The target is a ChrR-like cupin domain-containing protein from Actinomycetota.

Target sequence: MASQTLSSSVNWIQFPGFPGLYYNVLEVDPDDRFVQLLMMFEPGVQCIPHRHIGPVQTLVLEGEHLIYEVDDPSKLTDRRPAGSYSTHSGDESHIEGGGDEGAVILLSMESKNGQIWETYNDQLQVDRVSVTEDFRRGLRKQAAQG

Starting minibinder: MSRDRSVRIFTAGDYEQEIEIFEHDDGSVTVIITVIDLDDDDDEPLQVVVMEFDKNGNLVYFYNSDFGFFRRRR

Here is the predicted structure of the unmutated complex.
């Protein structure tokens, strides 16, 4: 019998330009101190290289969350099965992905001066800095799409 | 009223995570996540997260014991 899953119960918004990578913003702190969101990776999907600016807590809720070297998408550095609880103090650069059954994770991210993460271009140069207001736009997009 | 309940329990490292999903008759879903630190002598959960999504999958309630902010709808 198939169990109800979190991934089937959420109004997922696709990251623009990234098939198989989805989000649902849960909370953006009114004082810009943190953002909490769900992310869903389809099986084998990777995000782009990025750096979390502040501290992050991650709960893996479904599947397996995979971590790769920021400069080598084939070099796995961590496997985080469902049930994993992890934290880091910030300034961590990597690629994240979903395992053979994908992944659903809860990210709780502290900001530094409203900044949450930076994403890199193909030359591993900073392409974009995402701030709390960008995640508020995600909330509005969720409401419009719901 | 809950129509279906599923429970999954995971152990990873020093942590146990219980995830309960309740599907209600109106199509809404309540998700409760309880994280236990297995090395702690205290029975208190390390973290409790509650999420409720309406039948369209839109978040209508959120609580995270670590961060204290939540939304409620009636």
């Amino acid at each position: 019998m198939a169990s109800q899953t979190l991934s089937s119960s959420v109004n997922w918004i696709q990251f623009p330009g990234f098939p198989g990578l989805y989000y649902n913003v849960l909370e953006v702190d009114p004082d810009d101190r943190f953002v909490q969101l769900l992310m869903m990776f389809e099986p084998g999907v990777q995000c782009i290289p990025h750096r979390h600016i502040g501290p992050v807590q991650t709960l893996v809720l479904e599947g397996e969350h995979l971590i790769y070297e920021v400069d080598d998408p084939s070099k796995l550095t961590d496997r985080r099965p469902a049930g994993s609880y992890s934290t880091h103090s910030g300034d961590e650069s990597h690629i994240e992905g979903g395992g053979d059954e994908g992944a659903v994770i809860l990210l709780s991210m502290e900001s530094k001066n409203g900044q949450i993460w930076e994403t890199y271009n193909d030359q591993l140069q900073v392409d974009r800095v995402s701030v709390t207001e960008d995640f508020r736009r995600g909330l509005r997009k969720q409401a419009a799409q719901g | 009223m809950s129509r279906d309940r599923s429970v999954r329990i995971f152990t990873a490292g020093d942590y146990e995570q219980e995830i309960e999903i309740f599907e209600h008759d109106d199509g809404s879903v309540t998700v409760i996540i309880t994280v236990i630190d297995l090395d702690d002598d205290d029975d208190e959960p390390l973290q409790v997260v509650v999420m409720e999504f309406d039948k369209n999958g839109n978040l209508v309630y959120f609580y995270n014991s670590d961060f204290g902010f939540f939304r409620r709808r009636r």

Every structure and every change in binding described here is a computer prediction, with no measurement at the bench behind it.

We begin with I33->V + M51->L, and the modelled interaction stays about the same. Both positions lie on binder strands. Leucine takes over methionine's packing against the target's L26 and L38, while the shorter valine only grazes the target's L61. This pair of conservative hydrophobic swaps seems tolerated, but we keep the starting design as the parent.

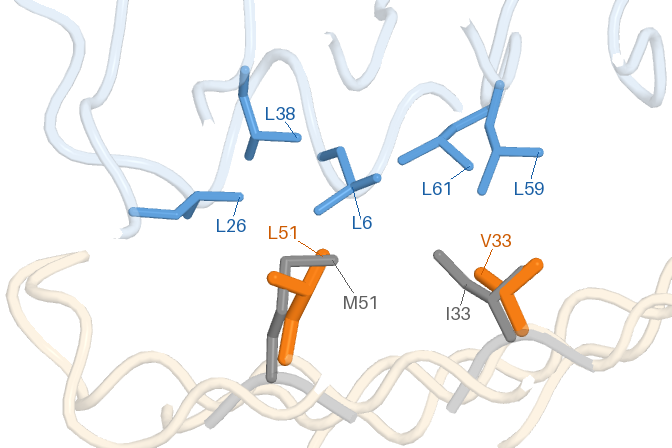
I33->V + M51->L near the target's L26, L38 and L61, with old side chains in gray, new ones in orange and target residues in blue. In every panel, a dashed line is a polar contact in that particular model; the text goes by what most predictions agree on, which may be fewer bonds.

With A12->Y + V29->H, the modelled interaction gets weaker. Alanine, on the binder's first strand, sits against the target's G83 and S84; tyrosine reaches P81 and keeps S84, but leaves G83. Histidine rests on the target's S9, just as valine does. The tyrosine ring may be too bulky for its site, though we cannot separate the two mutations.

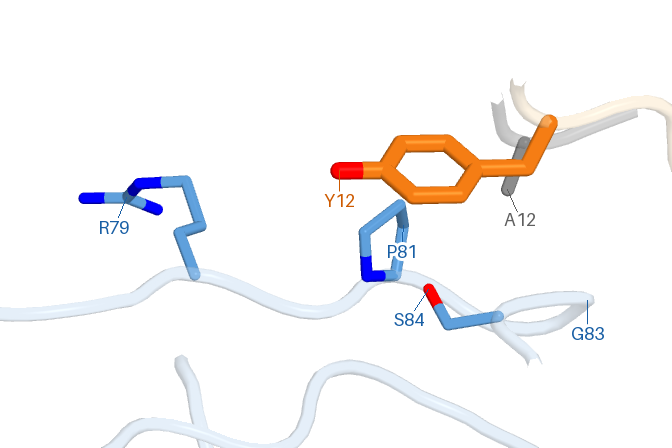
A12->Y beside the target's P81, G83 and S84.

S6->G, also on the first strand, makes no real difference to the modelled interaction. Serine only brushes the target's Q4 and glycine has no lasting contact, so there is probably little to lose here.

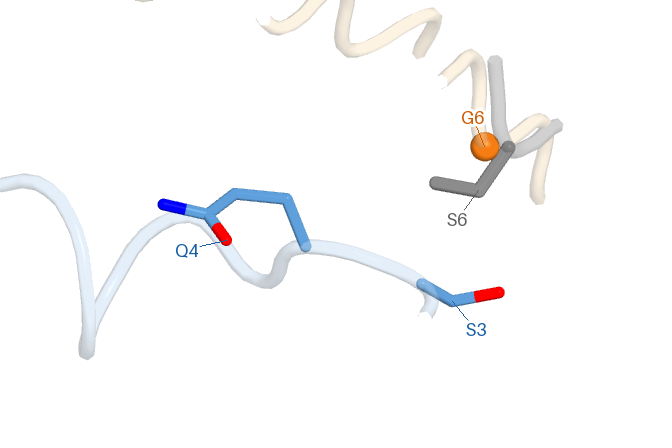
S6->G near the target's S3 and Q4.

Next comes R71->I, in the binder's tail, which weakens the modelled interaction. Arginine skims the target's E27, and isoleucine skims Y85 instead. The whole binder shifts, and its A12, V29 and L46 come away from the target's S84, S9 and Y85, respectively. Those losses may account for the result, but such faint contacts at position 71 do not explain the movement.

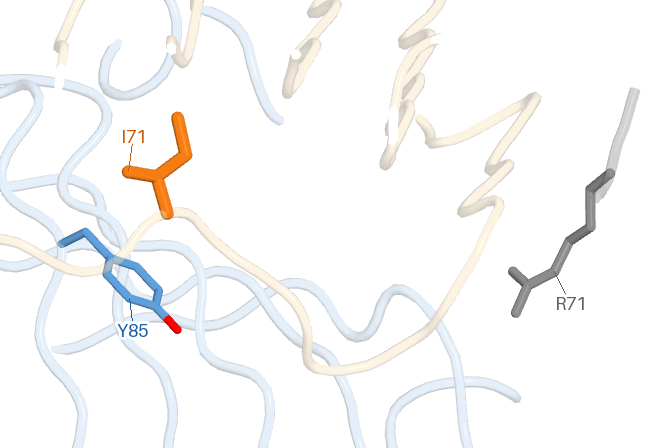
R71->I near the target's Y85, with the old binder overlaid on the new pose.

For V29->Y + F53->Y, the modelled interaction is essentially unchanged. Both tyrosines keep the packing of the strand residues they replace, on the target's S9 and V10. Position 29 adds hydrogen bonds to the side chain and backbone of S9, and position 53 bonds to the target's N24. Why no gain? Perhaps these bonds only repay the cost of taking polar groups out of water.

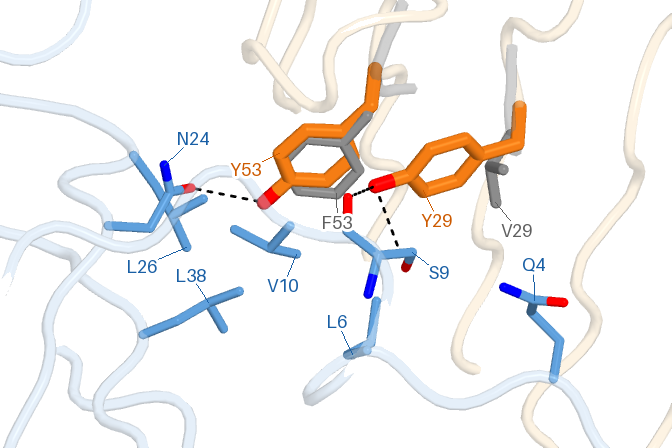
V29->Y + F53->Y with the target's S9, V10 and N24.

F62->H also leaves the modelled interaction about where it was. On the binder's fifth strand, phenylalanine lies across the target's L26, E27 and Q36. Histidine holds on to L26 and E27 and hydrogen-bonds to the latter, but Q36 loses both this packing and its bond to the binder's N64. It looks like an even trade.

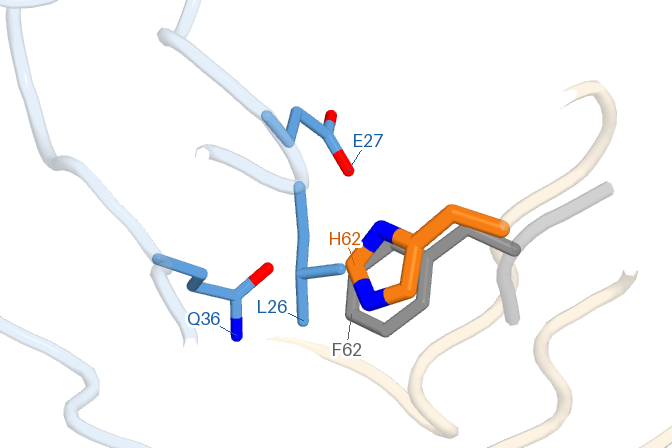
F62->H against the target's L26, E27 and Q36.

Now take L46->W + N64->S, where the modelled interaction gets much weaker. Locally, little seems amiss: tryptophan packs on the target's Y85 as leucine does and adds a hydrogen bond, while serine preserves asparagine's bond to the target's Q36. But the binder's Q47 and D66 both lose their hydrogen bonds to the target's Q57, and its A12 leaves S84. Either size change could be disturbing the surrounding fit.

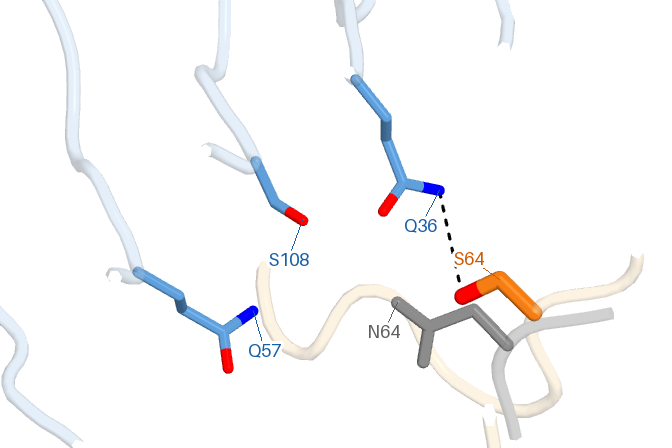
N64->S near the target's Q36, Q57 and S108.

Back in the tail, F69->M + R71->Y produces no appreciable change in the modelled interaction. Phenylalanine's packing on the target's E27 goes, as does arginine's light touch there, and neither replacement finds a steady partner. Elsewhere, the binder's R72 bonds to the backbone of the target's L26, and its M51 and F53 reach L6. The ring at position 69 appears dispensable, at least in this combination.

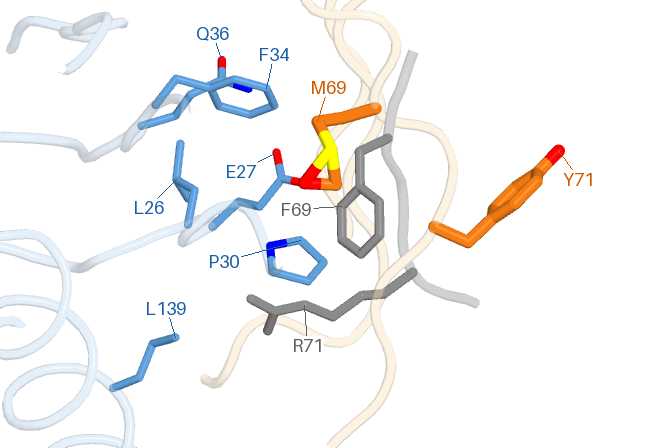
F69->M + R71->Y near the target's L26, E27 and F34.

The modelled interaction weakens with Y15->S + F69->W. Tyrosine, on the binder's second strand, packs on the target's Y85, which serine can hardly reach, and the binder's L46 loses Y85 as well. Tryptophan gives up the contact with the target's E27 and settles on nothing else. Since the previous mutant loses that contact harmlessly, I suspect the stripped packing around Y85, although neither mutation is tested alone.

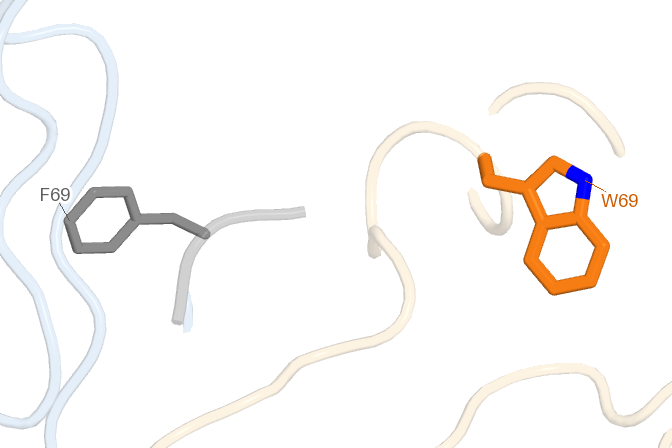
F69->W with the old binder overlaid on the new pose and no target residue close enough to draw.

R8->W + L46->A gives a weaker modelled interaction too. On the first strand, arginine lightly touches the target's S3, Q4 and E62, whereas tryptophan packs on A2 and S3, near the end of the chain. Alanine, on the fourth strand, is too short to replace leucine against the target's Y85. Leucine may be the best fit of the sizes tried, but both mutants at position 46 carry a second mutation.

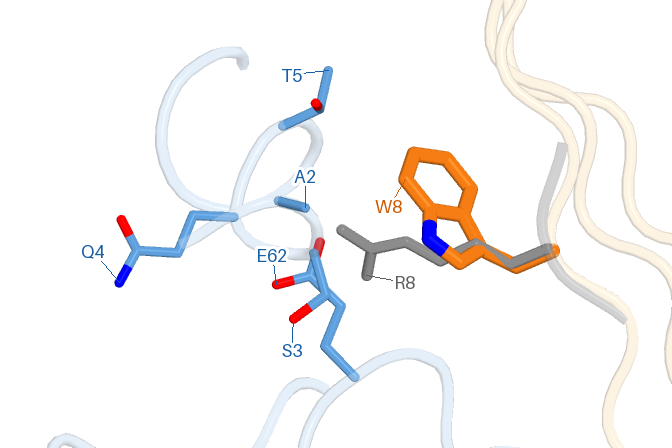
R8->W beside the target's A2, S3 and Q4.

When we make F10->V + Q17->K, the modelled interaction gets weaker. Phenylalanine covers the target's A82 and G83, and valine keeps only G83. Position 17, on the neighbouring strand, moves from G83 to the target's Y85. The pose shifts, pulling the binder's A12, Y15 and V29 off their partners S84, Y85 and S9. Losing a broad ring or bringing a charge to this largely nonpolar patch could each be responsible.

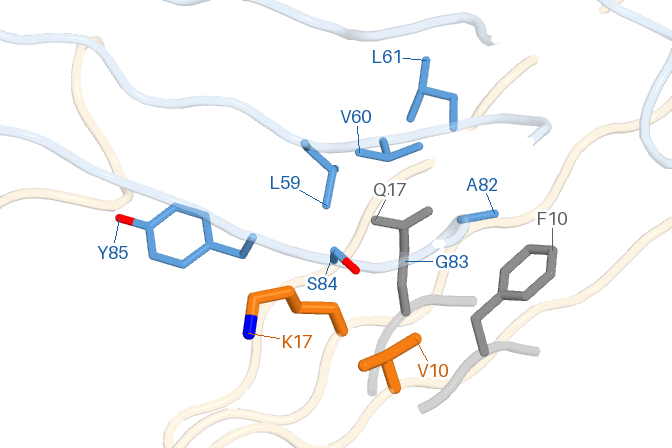
F10->V + Q17->K around the target's A82, G83 and Y85.

Then we have F69->S, and the modelled interaction gets stronger. Instead of packing on the target's E27, this tail position hydrogen-bonds to the target's E110 through both backbone and side chain. The binder's F70 now packs on the target's R33 and F34, and its R72 forms a salt bridge with E27, although its D66 loses the bond to Q57. A small hydroxyl suits a carboxylate, and it plausibly lets the tail settle in a way that the bulkier phenylalanine, methionine and tryptophan do not. This mutant becomes the parent.

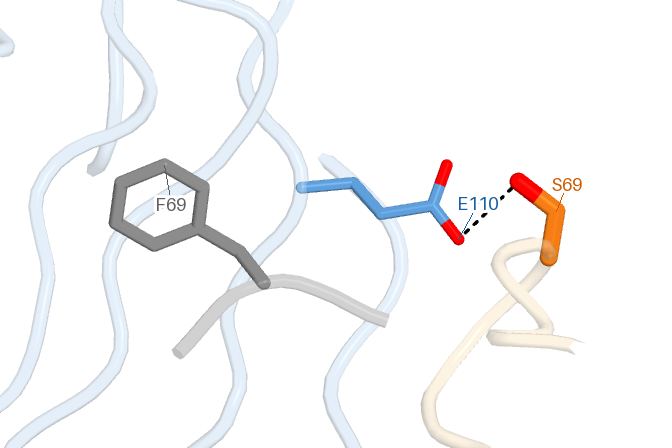
F69->S beside the target's E110, with the old binder overlaid on the new pose.

On that parent, G57->W + F62->S makes the modelled interaction far weaker. In the parent, the loop glycine makes a backbone-to-backbone hydrogen bond with the target's N11, and phenylalanine covers the target's L26, E27 and Q36. The mutant has no reliable pose, so we cannot read its contacts. Tryptophan may distort a loop that needs glycine's flexibility, and serine lacks the ring that histidine retains at position 62; either could be costly.

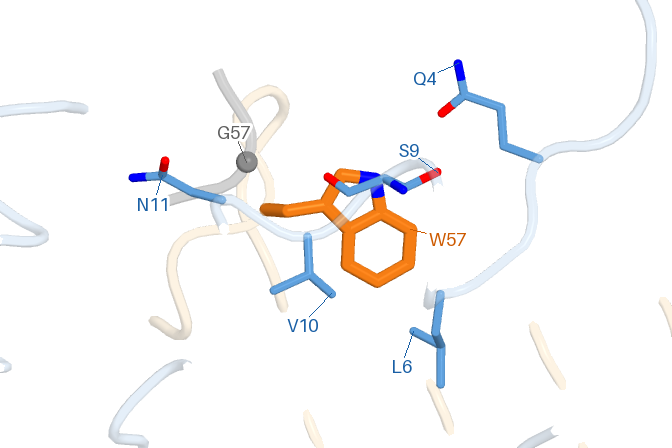
G57->W near the target's S9, V10 and N11.

Reversing a loop charge with D66->K weakens the modelled interaction. Aspartate by now only grazes the target's Q57, and lysine merely brushes Q57 and Y85. Further along, however, the binder's S69 loses its bonds to the target's E110, and its F70 leaves R33. I infer that aspartate helps hold the tail in position, despite doing little directly.

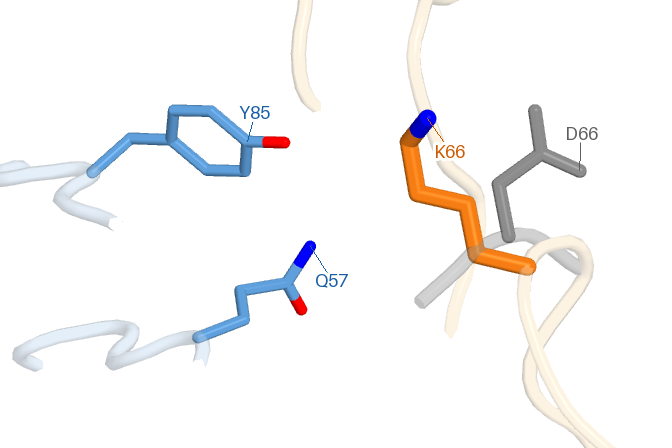
D66->K near the target's Q57 and Y85.

With I33->E, the modelled interaction gets very much weaker. Isoleucine, on the third strand, packs on the target's L61; glutamate lies against L59 instead. The binder shifts, and its F10, I21 and V29 lose the target's A82, Q4 and S9, respectively. Valine is tolerated here, so the likely problem is burying a charge against leucines, which offer it nothing in return for the water it gives up.

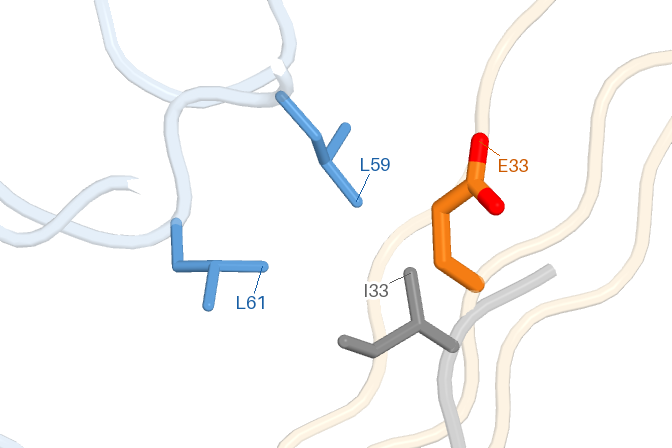
I33->E beside the target's L59 and L61.

A12->V + Q17->M strengthens the modelled interaction. Valine keeps alanine's contacts with the target's G83 and S84 and adds P81, whereas the earlier tyrosine reaches P81 but gives up G83. Methionine drops the hydrogen bond that glutamine makes in this parent to the backbone of the target's V60, but stays on G83 and adds packing on L59. Modest, uncharged hydrophobic side chains seem to fill this patch well, though we cannot divide the credit. Both mutations are kept.

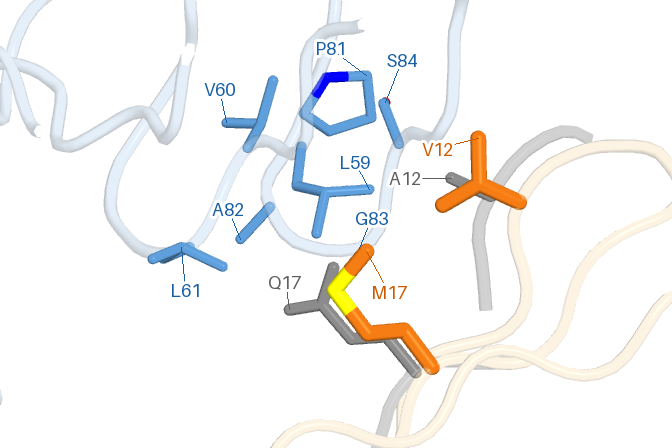
A12->V + Q17->M against the target's L59, P81, G83 and S84.

That gives us the best design overall, carrying F69->S + A12->V + Q17->M. Its modelled interaction is far stronger than that of the starting design, and its interface is predicted with confidence.

Final sequence: MSRDRSVRIFTVGDYEMEIEIFEHDDGSVTVIITVIDLDDDDDEPLQVVVMEFDKNGNLVYFYNSDFGSFRRRR

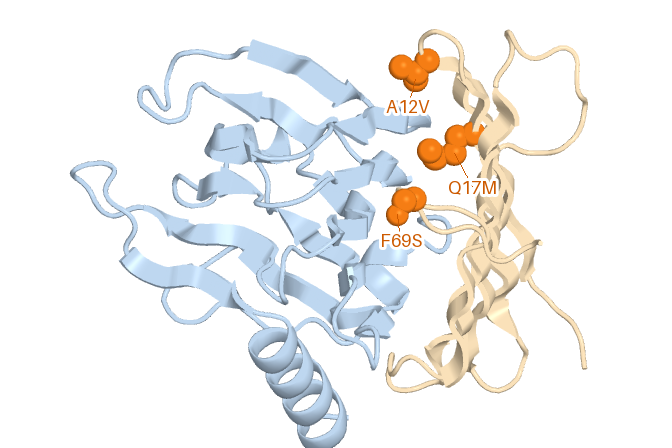
The final complex, with the target in pale blue, the binder in pale orange and side chains that differ from the start as orange spheres.

So what does this target want? The predictions favor a sheet of well-fitted hydrophobic side chains. The binder's F10, V12 and M17 cover the target's stretch from P81 to S84, with M17 also reaching L59. The binder's I19 and I33 meet the target's L61, and its Y15, V35 and L46 gather around Y85. The target's L26 takes a methionine or leucine at binder position 51 and a ring at position 62.

Around that core, the predictions favor specific polar partners: the binder's G57 and N58 for the target's N11, Q47 for Q57, and N64 for Q36. In the binder's tail, they favor a small serine at 69 for the target's E110, with F70 on R33 and F34, R72 paired with E27, and aspartate kept at 66.

They argue most clearly against a negative charge at binder position 33, lysine at 66 and isoleucine at 71. Less certainly, because those mutations come in pairs, they argue against large rings at 12, 46 and 57, lysine at 17, and trimming 10, 15, 46, 62 or 64 to small side chains. Extra hydrogen bonds alone are no guarantee of stronger predicted binding.